A valine in a β-strand lies at the middle of this site, with a helix alongside it. The target is a glutaredoxin family protein from Planctomycetota, possibly a single domain of it, and the binder is a nanobody. Every structure and binding effect described here is inferred by computation, not observed.

Target: MLGFGRSAGRQVEVFSREGCHLCEEVLATLARYRRRHRLEITVHDINSNPVWLENYHDKIPVVRIDGRDRFFGQVDEVLLRRVLDPGS

Starting nanobody: DVQLVESGGGLVNPGGSLRLSCAASGRSTSDDVVGWFRQAPGKEREFVVAILQGITSPDAVSLEGRFTISRDNAKNTVYLQINSLRPEDTAVYYCASARPRGWRIRPTEATVDYWGQGTLVTVSS

Numbering is sequential along each chain. The nanobody's CDR2 runs along target residues Ile41 to Val43, while in CDR3, Trp103 rests on the target's helical Leu27, Ala28 and Ala31. Each mutant is compared with the parent, the best design so far.

## Thr56 to Ile

In CDR2, Thr56 forms backbone-to-backbone hydrogen bonds with target Ile41 and Val43. Replacing it with Ile is predicted to impair binding severely, and no reliable pose emerges. Ile keeps the branched shape but lacks the hydroxyl, so polarity or size may matter even where the backbone makes the bonds.

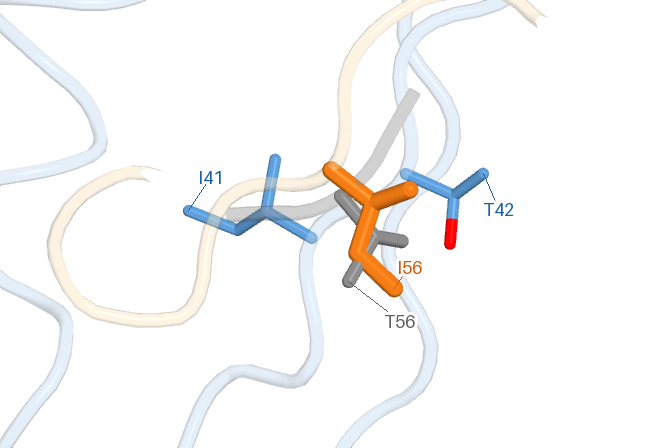
Thr56 to Ile near Ile41 and Thr42, with the old side chain gray, the new one orange and target residues blue. Throughout, dashed lines are the polar contacts of just the one model drawn; the description keeps to bonds found in a majority of the models.

## Gly54 to Ile

Gly54 of CDR2 only grazes target Arg34 and Ile41. The Ile mutant is predicted to bind far worse and cannot be placed with confidence. The loop may need glycine's small size or its unusual backbone freedom.

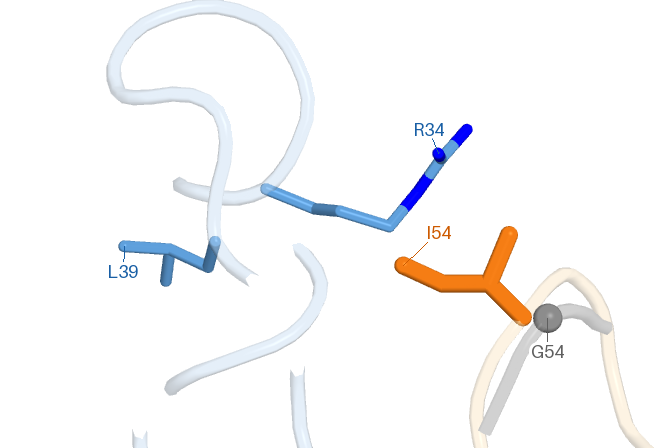
Gly54 to Ile, with target Arg34 and Leu39.

## Arg104 to Lys

Arg104 of CDR3 forms a salt bridge with Glu24 on the target helix. Lys leaves predicted binding about the same. It instead lies against Glu18, in a target loop, and pairs with that charge, suggesting that either glutamate can serve. The parent keeps Arg.

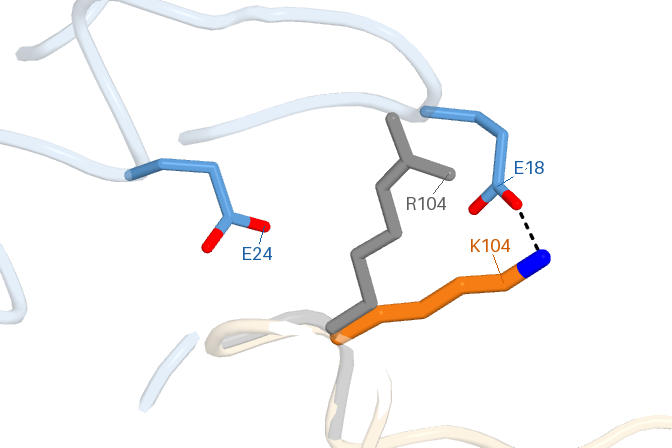
Arg104 to Lys, with target Glu18 and Glu24.

## Gln53 to Leu

Gln53 of CDR2 makes a backbone hydrogen bond to target Arg34. With Leu here, the nanobody is predicted to bind much worse, and its position becomes uncertain. Leu has the same backbone atoms, so any effect on that bond is presumably indirect.

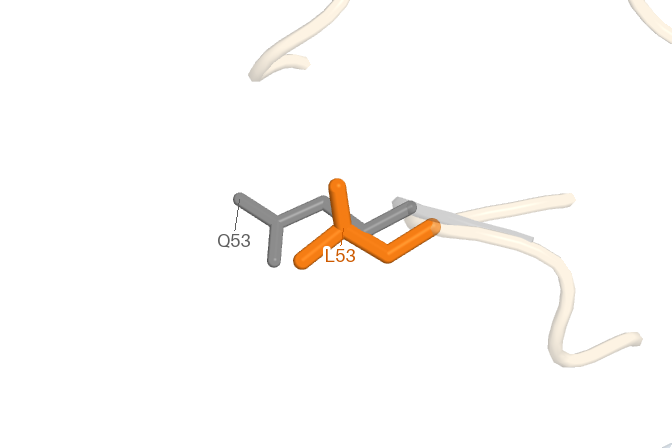
Gln53 to Leu, with the mutant laid onto the parent's pose.

## Ile55 to Trp

The CDR2 residue Ile55 sits against target Ile41. Mutation to Trp is predicted to impair binding greatly, leaving no dependable pose. Trp is also hydrophobic, but its rigid rings are probably too large for the space between strand and helix.

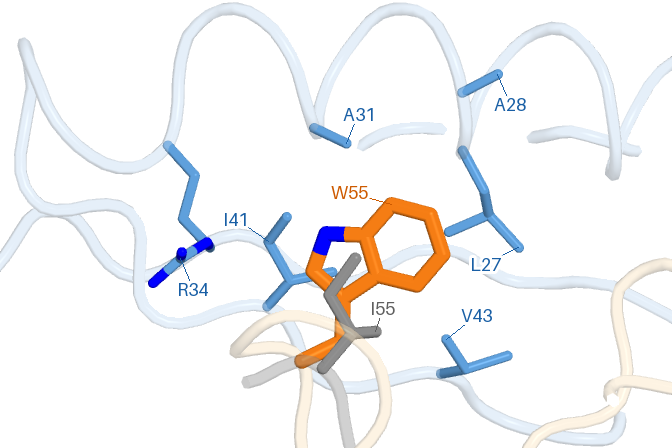
Ile55 to Trp, with target Leu27, Ala28, Ala31, Arg34, Ile41 and Val43.

## Pro100 to Arg

Pro100 lies in CDR3 and has no consistent contact with the target. Arg is predicted to improve binding, and this mutant becomes the parent. Arg makes no lasting contact either, so contacts do not explain the gain. Removing proline's constraint may let the loop settle differently.

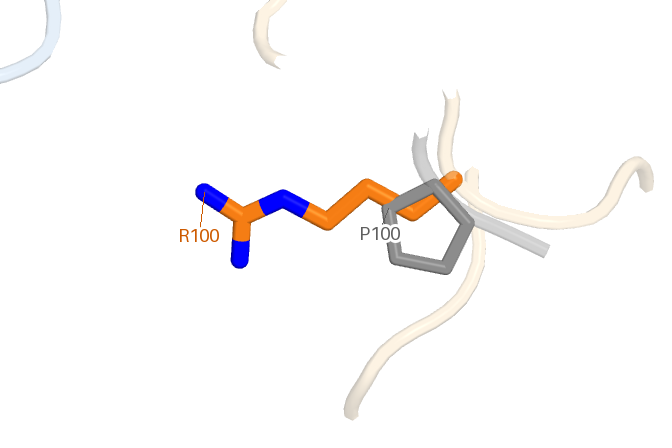
Pro100 to Arg, with no target residue close enough to draw.

## Gln53 to Leu alongside Arg100

In the new parent, Gln53 only brushes target Arg34. This time the Leu mutant is predicted to bind better, and it is carried forward with Arg100. Leu53 also just brushes Arg34, but neighboring Gly54 gains a backbone hydrogen bond to it, while nanobody Leu63 loses contact with target Trp52.

The new bond may account for the gain. The same mutation has opposite effects in two parents, perhaps because position 53 no longer holds Arg34 once Arg100 is present.

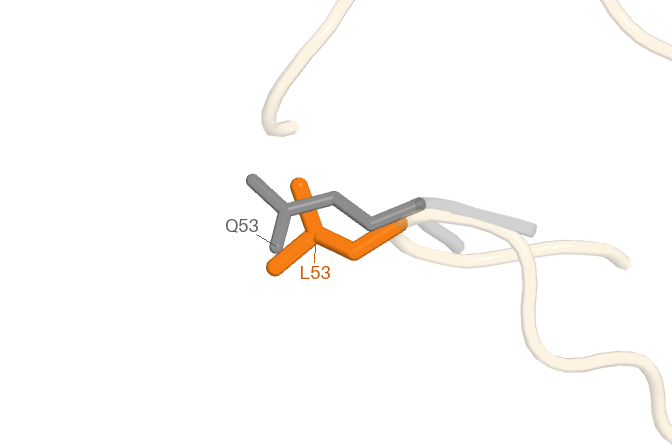
Gln53 to Leu in the Arg100 parent, with no target residue close enough to draw.

## Ser57 to Thr

Ser57 of CDR2 lies against target Val43 and hydrogen-bonds to its backbone. Thr adds only a methyl group, yet it is predicted to impair binding sharply. Both contacts survive and so offer no explanation. The extra branch may strain a closely fitted loop.

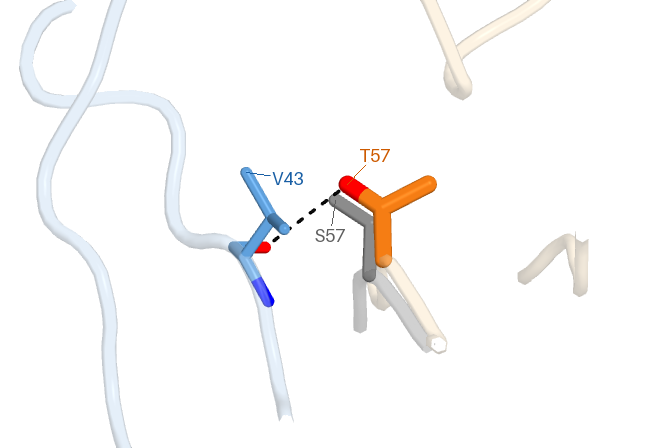
Ser57 to Thr, with target Val43.

## Gly54 to Leu

Gly54 now makes the backbone hydrogen bond to target Arg34. The Leu mutant is predicted to bind far worse, with no trustworthy pose. Leu branches farther from the backbone than Ile and fares similarly, suggesting that a bulky side chain of either shape is unwelcome.

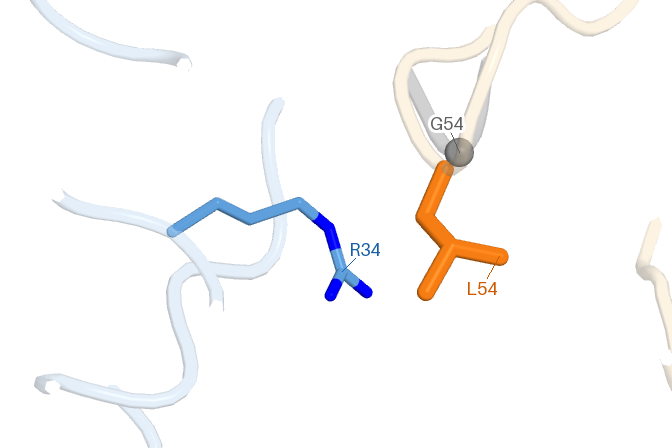
Gly54 to Leu, with target Arg34.

## Asp59 to Ser

Asp59 of CDR2 makes only slight contact with target Ser48. Changing it to Ser is predicted to impair binding severely. Ser59 finds no stable partner and the pose shifts: nanobody Ser57 loses both interactions with target Val43, and Arg104 loses its salt bridge to target Glu24. Asp59 may therefore support the loop's shape rather than grip the target.

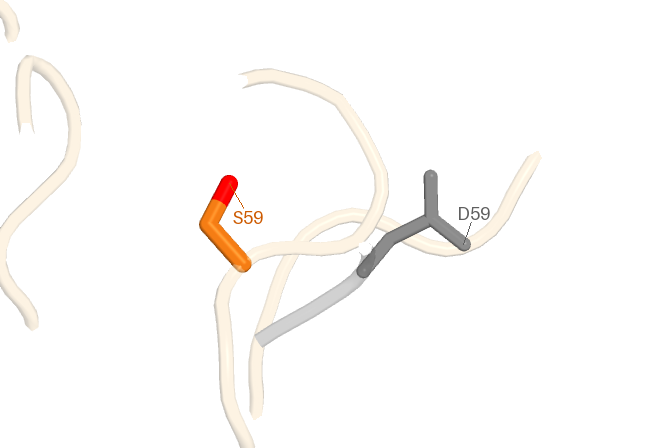
Asp59 to Ser, with the parent laid onto the mutant's pose.

## Ser57 to Gly

This mutation removes the Ser57 side chain from its place against the Val43 strand of the target. The mutant is predicted to bind worse, though the drop is smaller than with Thr. Gly57 loses the hydrogen bond and scarcely reaches Val43, and nanobody Ile105 also loses its packing there.

Nanobody Thr56 gains contact with target Thr42, while Pro58 moves from Thr42 to Val43 and Asp45. This rearrangement apparently cannot replace the serine's hydroxyl.

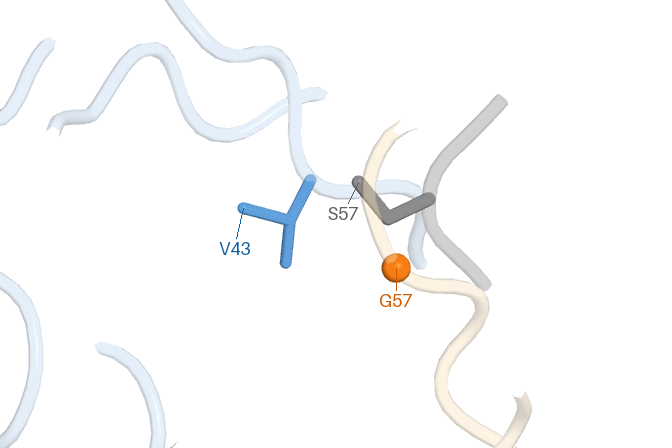
Ser57 to Gly, with target Val43.

## Ile55 to Glu

Ile55 still makes its hydrophobic contact with target Ile41. Glu at this position is predicted to bind far worse and yields no convincing pose. Although target Arg34 is nearby, burying a carboxylate against nonpolar side chains is probably costly. Together with Trp, this suggests that both size and greasiness matter.

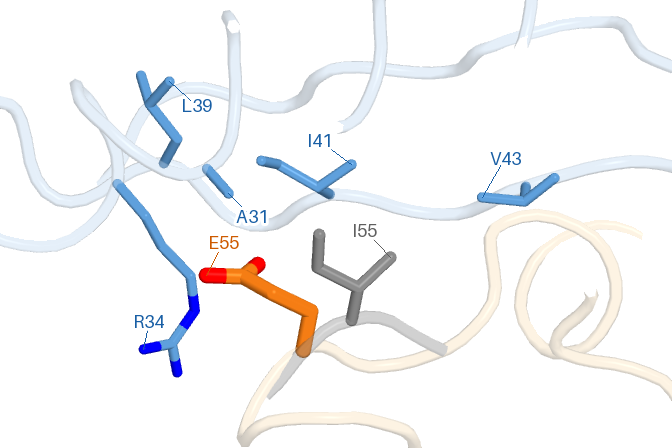
Ile55 to Glu laid onto the parent's pose, with target Ala31, Arg34, Leu39, Ile41 and Val43.

## Ile105 to Val

From CDR3, Ile105 packs against target Val43. Shortening it to Val makes little difference to predicted binding. The contact becomes marginal, so the extra carbon seems to contribute little. The parent retains Ile.

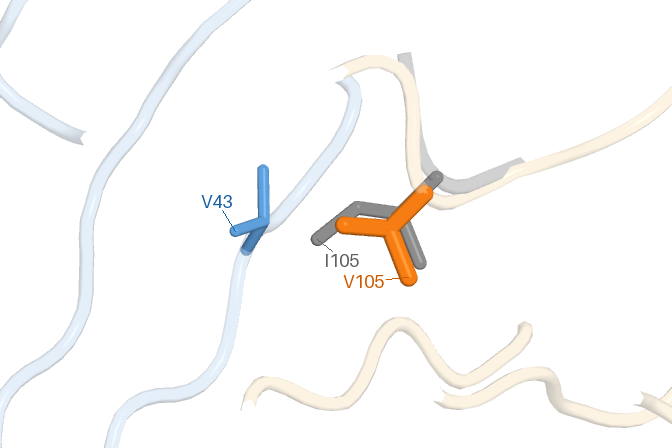
Ile105 to Val, with target Val43.

## Gly54 to Pro

Here a ring is introduced at Gly54, whose backbone bonds to target Arg34. Pro is predicted to impair binding heavily, and the complex has no well-defined pose. Like Ile and Leu, it adds bulk and restricts the backbone, which supports a need for glycine.

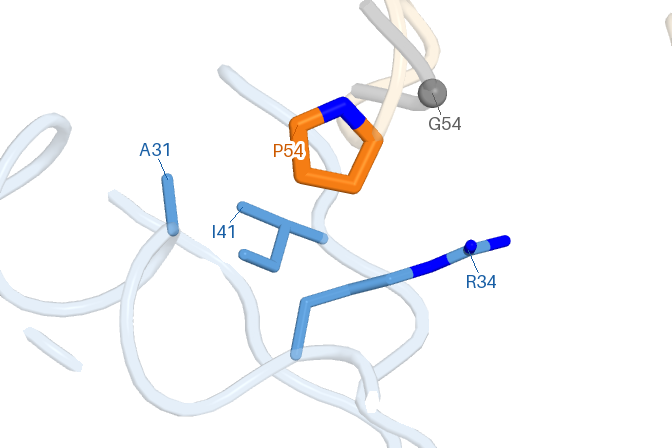
Gly54 to Pro, with target Ala31, Arg34 and Ile41.

## Ser57 to Pro

Pro replaces Ser57 and its hydrogen bond to the backbone of target Val43. The mutant is predicted to bind much worse and cannot be positioned reliably. Pro has no hydroxyl and tends to disrupt strand pairing. With Thr and Gly, it points to a position that needs a small, unbranched hydrogen-bonding side chain.

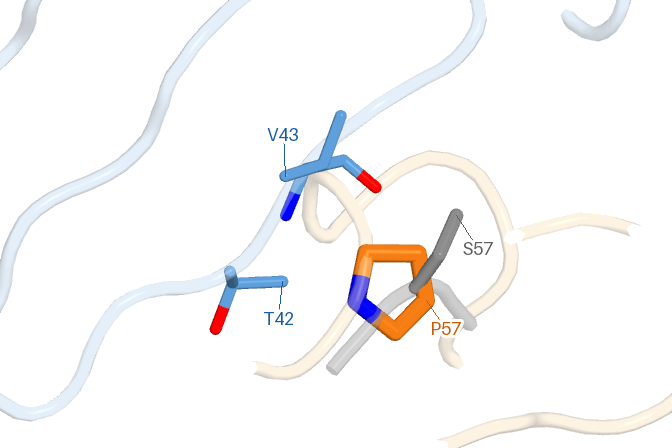
Ser57 to Pro laid onto the parent's pose, with target Thr42 and Val43.

## Thr56 to Asn

Thr56 continues to pair with the backbone of target Ile41 and Val43. Asn is predicted to impair binding, and the parent stands. Asn56 keeps the pairing, adds hydrogen bonds to the Ile41 backbone and to Thr42, and packs against Thr42. In CDR3, Trp103 gains a backbone hydrogen bond to target Glu24, but Arg104 loses its salt bridge there.

Additional contacts need not mean better predicted binding. The lost salt bridge may contribute, and Thr may be preferred for combining the polarity that Ile lacks with a strand-favoring branch that Asn lacks.

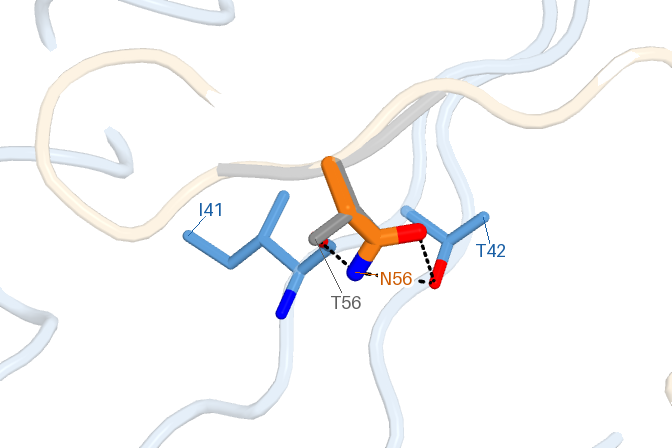
Thr56 to Asn, with target Ile41 and Thr42.

## What the target asks of a binder

The best design carries Pro100 to Arg and Gln53 to Leu. It is predicted to bind far better than the starting nanobody, with a confidently modelled interface.

Final nanobody: DVQLVESGGGLVNPGGSLRLSCAASGRSTSDDVVGWFRQAPGKEREFVVAILLGITSPDAVSLEGRFTISRDNAKNTVYLQINSLRPEDTAVYYCASARRRGWRIRPTEATVDYWGQGTLVTVSS

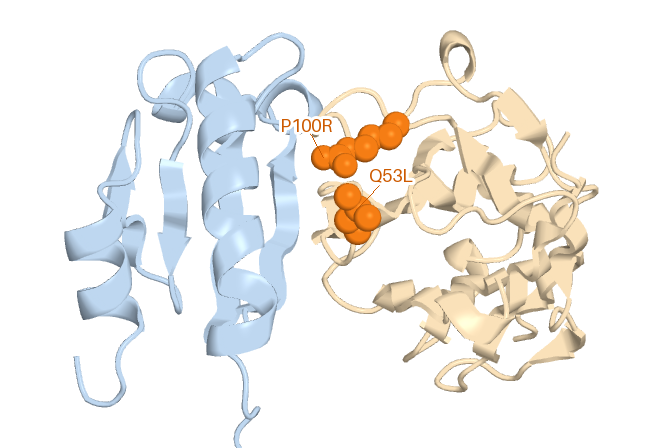
The final complex, with the target pale blue, the nanobody pale orange and the mutated side chains as orange spheres.

The predictions favor a CDR2 fitted closely to the target strand. Gly54 bonds to Arg34, a medium-sized hydrophobic Ile55 meets Ile41, Thr56 pairs with the Ile41 and Val43 backbone, and a small polar Ser57 bonds to Val43. Pro58 rests on Thr42, and Asp59 appears to stabilize the arrangement. Framework Ala60 contacts target Trp52.

In CDR3, the modelled interface uses the untested aromatic Trp103 on Leu27, Ala28 and Ala31, a positive charge at 104 facing Glu24 or Glu18, and Ile or Val at 105 near Val43. Arg100 is favored despite making no steady contact, and Leu53 only in its company. The predictions argue against replacing Gly54, placing great bulk or negative charge at 55, exchanging Thr56 or Ser57 even for similar residues, and trimming Asp59 to Ser.